Substitutions in a minibinder against a CarD-like/TRCF domain protein

The starting design is an 85-residue minibinder that pairs two of its strands with strands of the target, a CarD-like/TRCF RNAP-interacting domain-containing protein from Anaerolineae. All structures and binding outcomes here come from computation, not experiment.

Target: MADETLQKGDWIVHKQHGVGQIKEIEKKTIGGKIQDYFRVKVSGGVYWLPTSKIPDYVRSVSSRYKFRKTFKLIRKTPEALPRDYKERDKLIAVRLADATLEAKGELIRDLFARRHDDQLNMSALNEKQLAELRKQFVREMVVVLGIEVQEAEKRLEKALQASLLKARDE

Starting design: DVSELFELSKKQIKKLIKKASKKKKYRKTARKIKKAKKKGLKVYVEKLDDGRVRVIALEDDGGALRSLGVLSRSSVPSSILDLVD

The binder's first strand makes backbone hydrogen bonds with target K27 and T29, and its fourth with target V46 and W48. Binder L5, Y44, I56 and L65 cover a patch around target I30, Y37 and W48. Binder E46 forms a salt bridge with target K28, while loop residues E59 and D61 reach target H17 and Y57. Every substitution below is in the binder, and each mutant is made from and compared with the running best, initially the starting design.

The first mutant is S3→T, where serine's backbone hydrogen-bonds to target K27 and T29. It scores below the running best. Threonine keeps those bonds, but binder E59 loses its hydrogen bond to target H17. The local contacts offer no explanation.

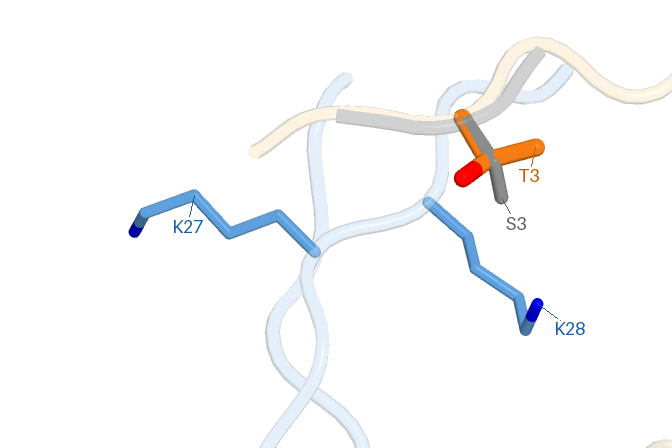
S3→T beside target K27 and K28, with the old side chain gray, the new one orange and target residues blue. These views use one predicted model apiece and draw its polar contacts as dashes; the description keeps to bonds found in a majority of the models.

Y44→L replaces a second-strand tyrosine that rests against target I30. Predicted binding is far weaker, and the model cannot place the binder reliably. Leucine is hydrophobic too, but may lack the reach and flat surface with which the ring covers I30.

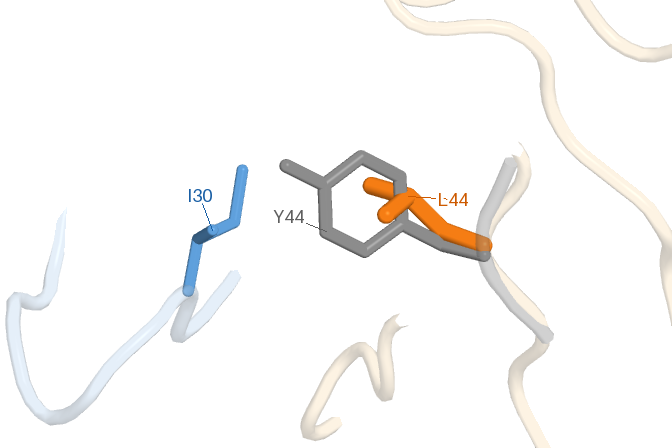
Y44→L near target I30, laid onto the earlier design's pose.

S67→P alters a fourth-strand residue that contacts target V46 and W48 and bonds to the V46 backbone. The mutant scores about level and is not kept. Proline, which has no amide hydrogen, loses the bond but adds contact with target Y47, while binder I56 leaves target W48. The added contact may offset the losses.

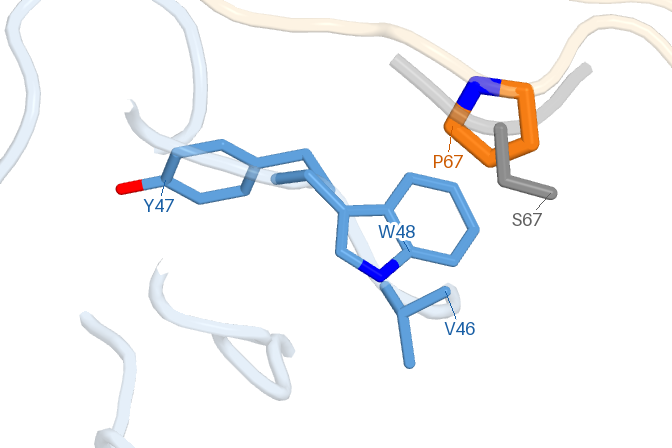
S67→P with target V46, Y47 and W48.

Y44→H + R66→E changes the tyrosine on target I30 and an arginine lying against target H17. By the model, this mutant is much less likely to bind, and its placement is uncertain. A smaller, more polar ring may cover I30 poorly, though the charge reversal could also contribute.

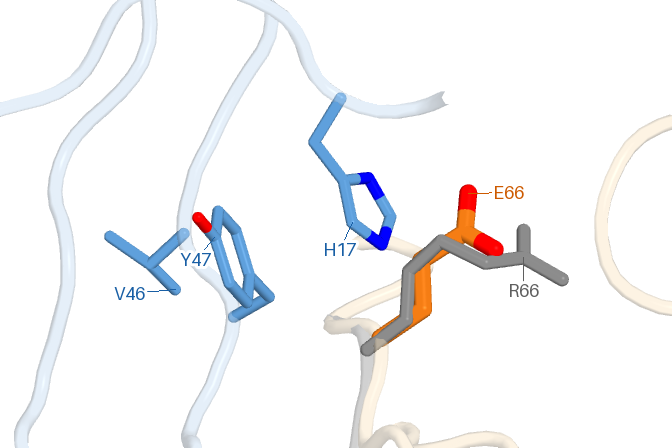
R66→E near target H17, V46 and Y47, laid onto the earlier design's pose.

In I56→E + L65→V, the isoleucine touches target W48, and the leucine touches target K28, I30, Y37 and W48 while bonding to the W48 backbone. The pair scores far below the running best, with no dependable binding arrangement. Shortening the central leucine and putting a charge beside it probably disrupts the hydrophobic cluster.

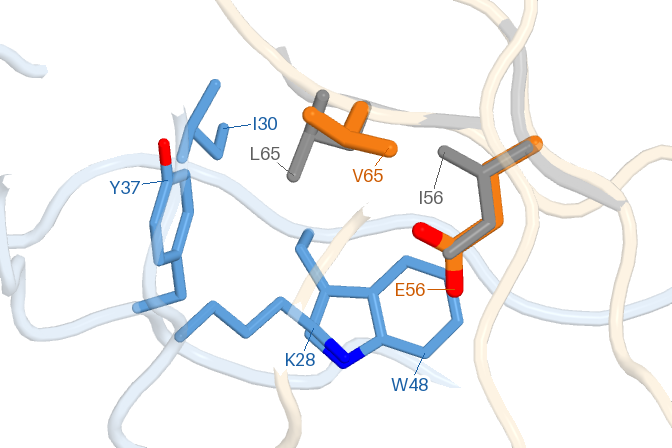
L65→V + I56→E near target K28, I30, Y37 and W48, laid onto the earlier design's pose.

L5→Y replaces a leucine that lies against target K28 and I30 and bonds to the backbone of target T29. The mutant is predicted to bind much worse, and no clear docking emerges. The ring may be too bulky to fit while the strands stay paired.

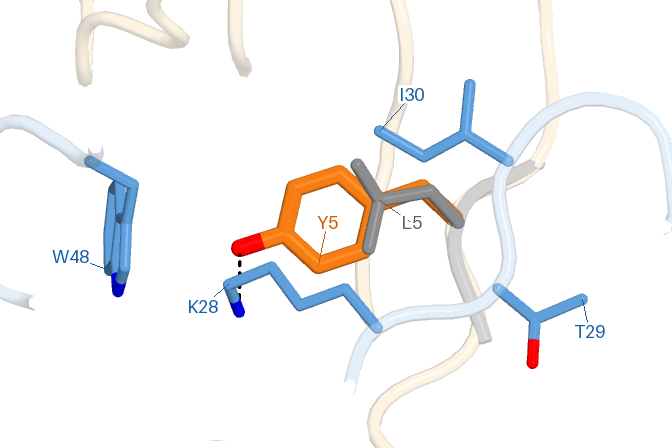
L5→Y with target K28, T29, I30 and W48.

I56→E + E59→M changes the isoleucine on target W48 and the glutamate hydrogen-bonded to target H17. Predicted binding is weaker. E56 still touches W48 and gains a salt bridge with target K28, but M59 makes no lasting contact and binder L65 loses target I30. The new bridge apparently does not repay those losses. The drop is milder than when I56→E accompanies L65→V, which hints that the leucine matters.

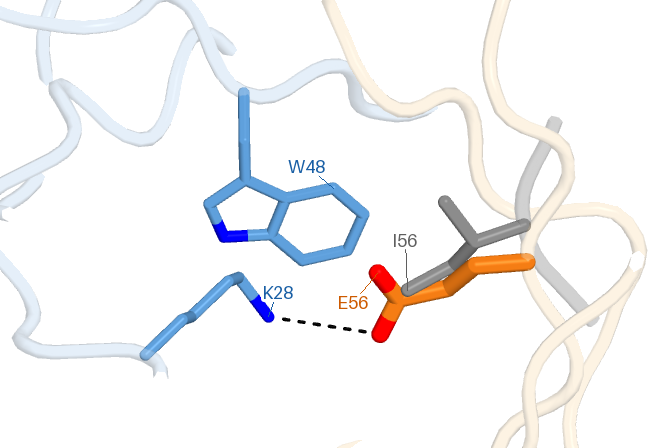
I56→E with target K28 and W48.

E4→T + S67→A involves a glutamate touching target T29 and the serine against target V46 and W48. This mutant scores above the running best and takes its place. Both new residues keep the old contacts, including the backbone bond to V46. Threonine favors strands and alanine suits nonpolar neighbors, but the contacts do not show which, if either, explains the gain.

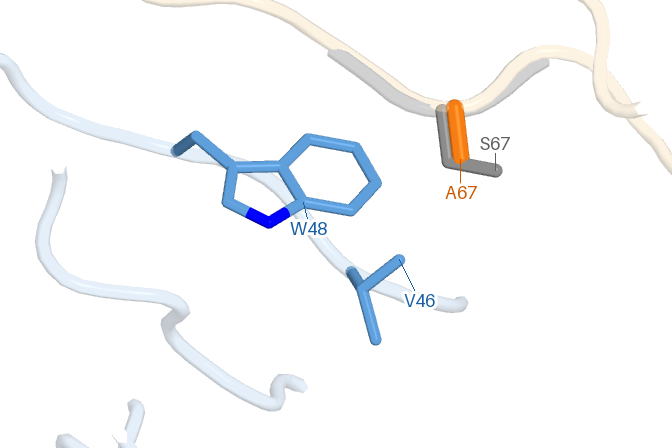
S67→A with target V46 and W48.

A64→E changes a loop alanine that only grazes target Y47, W48, L49 and P50. The model finds binding far less likely and settles on no firm placement. A long, charged side chain may be hard to accommodate so near this largely nonpolar stretch.

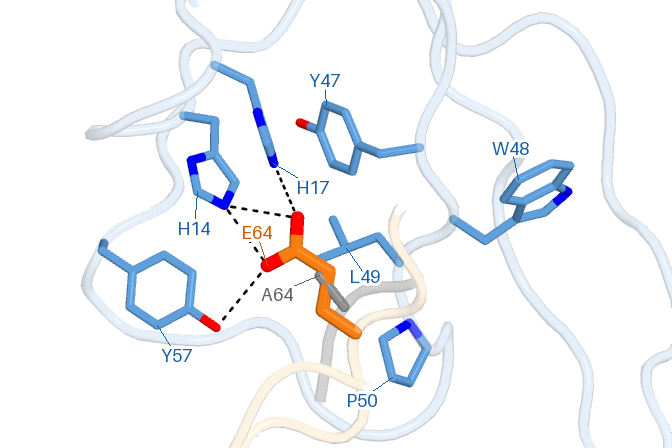
A64→E with target H14, H17, Y47, W48, L49, P50 and Y57.

E59→R + L65→K replaces the glutamate bonded to target H17 and the leucine at the center of the hydrophobic patch. Predicted binding is much weaker, and the binder's position is unresolved. Lysine would bring a positive charge among nonpolar residues and near target K28, a plausible cause, although the loss of the glutamate may also count.

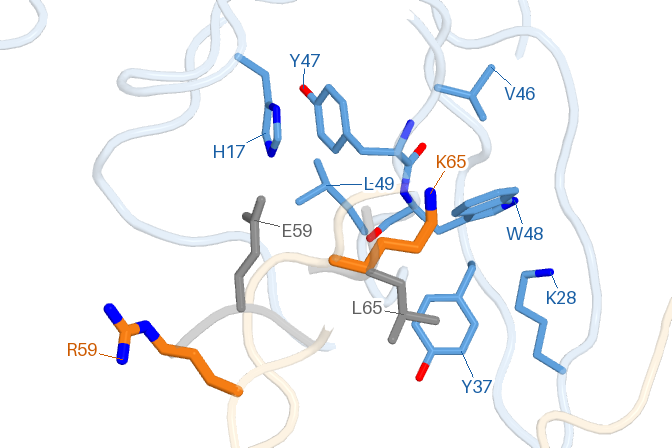
L65→K + E59→R near target H17, K28, Y37, V46, Y47, W48 and L49, laid onto the earlier design's pose.

D1→S + T4→E changes the first residue, which brushes target K27, and restores glutamate against target T29. Predicted binding is essentially unchanged, so the running best stays. The contacts are also the same, suggesting that neither side chain is critical.

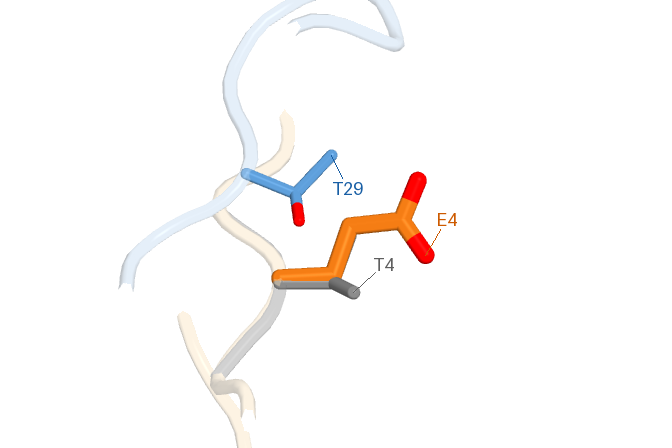
T4→E with target T29.

T4→E + S9→T pairs the same reversion at target T29 with a change to a loop serine that has no stable target contact. The mutant scores about the same and is set aside. E4 touches T29 and T9 stays clear of the target, so position 4 again looks tolerant.

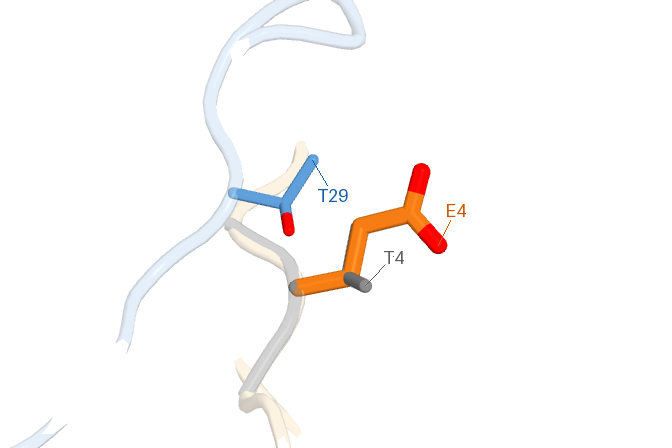
T4→E beside target T29.

S3→A + E59→L alters the serine paired with target K27 and T29 and the glutamate bonded to target H17. It is predicted to bind worse. Alanine keeps the backbone bonds and binder V2 gains contact with target K28, but leucine only skims H17. The missing hydrogen bond is a likely cost, though the two substitutions cannot be separated.

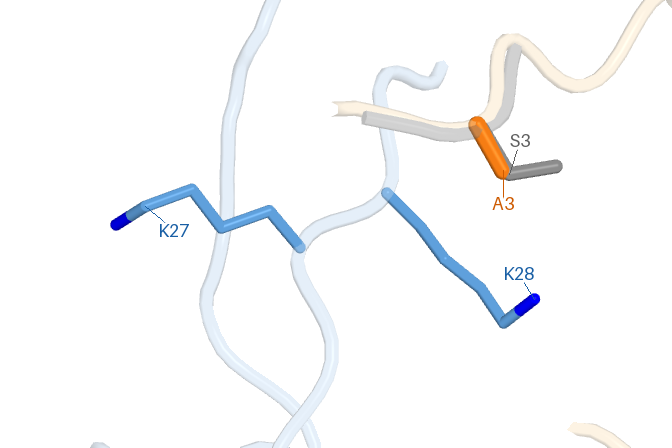
S3→A with target K27 and K28.

R66→V replaces the fourth-strand arginine lying against target H17. Predicted binding is stronger, and this mutant becomes the running best. Valine keeps the H17 contact and adds no new partner. Its branched side chain may steady the strand that pairs with the target, and removing a flexible, positive group beside the histidine may also help.

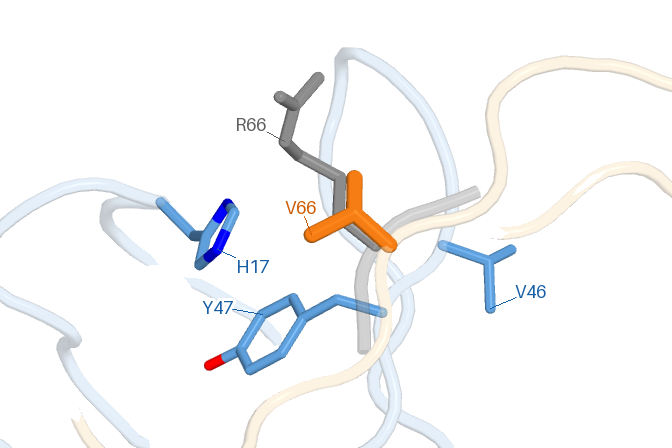
R66→V with target H17, V46 and Y47.

A67→S restores serine where alanine touches target V46 and W48. The mutant scores on a par with the running best, which is retained. Serine makes the same contacts, and binder R54 no longer sits near the like charge of target K28. With the reversions at position 4 also neutral, neither half of E4→T + S67→A can claim the earlier gain alone.

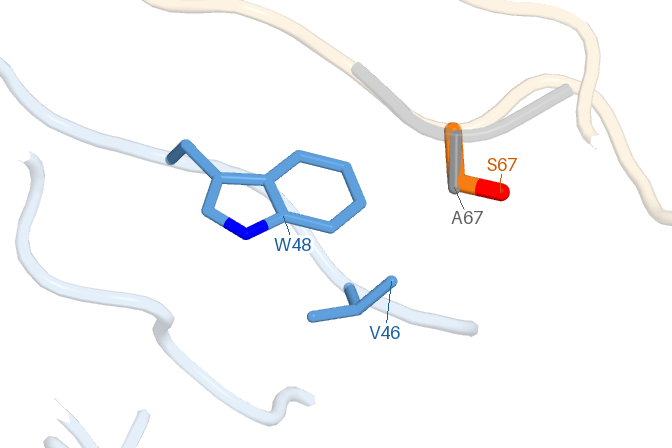
A67→S with target V46 and W48.

S3→T + K28→R changes the serine paired with target K27 and T29, along with the binder's own K28, a helix residue without a persistent target contact. By the model, binding is less likely. T3 keeps the backbone bonds and R28 gains no partner. The result matches that of S3→T alone, and the contacts again leave it unexplained.

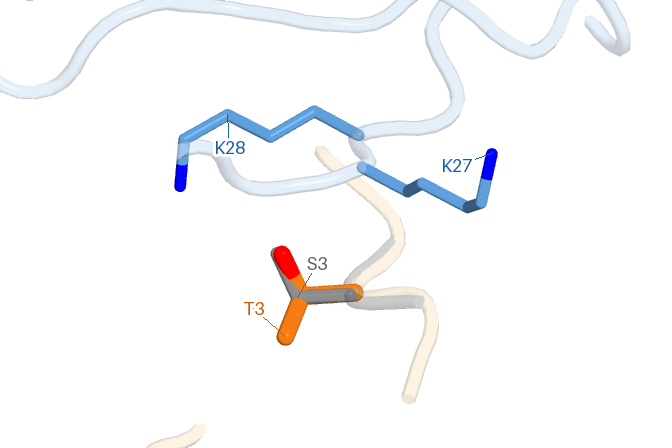
S3→T beside target K27 and K28.

E59→D + A64→E shortens the glutamate bonded to target H17 and enlarges the alanine near target Y47 to P50. The mutant scores below the running best and is dropped. E64 hydrogen-bonds to target H14 and Y57 and touches target H14 and L49. However, D59 loses H17 and binder D61 loses Y57. Glutamate can thus fit at position 64 in this background, but seemingly at the expense of the loop's existing contacts.

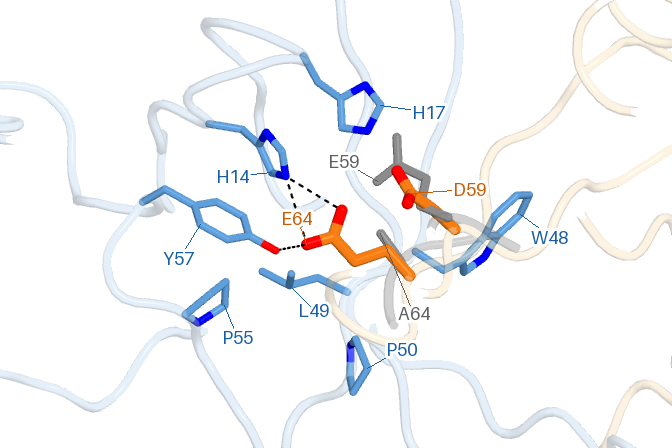
A64→E + E59→D with target H14, H17, W48, L49, P50, P55 and Y57.

The best design overall carries E4→T + R66→V + S67→A. It is predicted to bind far better than the starting design, with a confidently modelled interface and nearly the same contacts.

Final design: DVSTLFELSKKQIKKLIKKASKKKKYRKTARKIKKAKKKGLKVYVEKLDDGRVRVIALEDDGGALVALGVLSRSSVPSSILDLVD

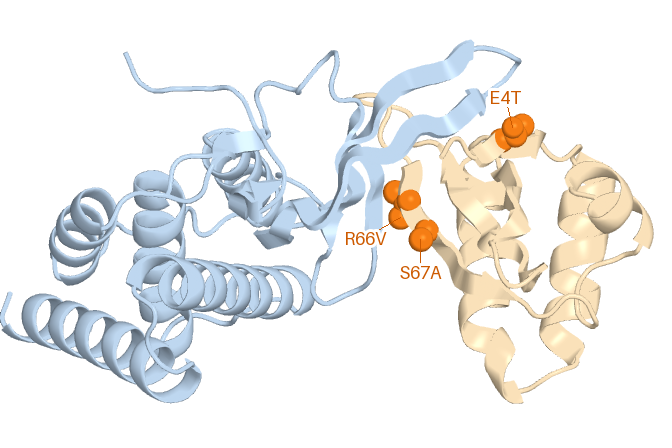
The final complex, with the target pale blue, the binder pale orange and the side chains that differ from the start as orange spheres.

The predictions favor a binder that pairs strands with target K27 and T29 on one side and V46 and W48 on the other, and covers target I30, Y37 and W48 with well-fitted hydrophobic side chains. On the binder, that means leucine at 5, tyrosine at 44 and, judging from paired substitutions, isoleucine at 56 and leucine at 65. Valine is preferred to arginine at 66, and serine to threonine at 3. Positions 4 and 67 tolerate the alternatives tried, though threonine and alanine together improve on the start.

Around this core, the best-scoring design keeps binder E46 on target K28, E59 on target H17 and D61 on target Y57. Every mutant that replaces E59 scores lower, although each carries another substitution. The predictions argue against extra bulk at 5, a smaller residue at 44, charge within the hydrophobic cluster and glutamate in place of the small alanine at 64. New polar contacts bring no predicted gain here when established ones are lost alongside them.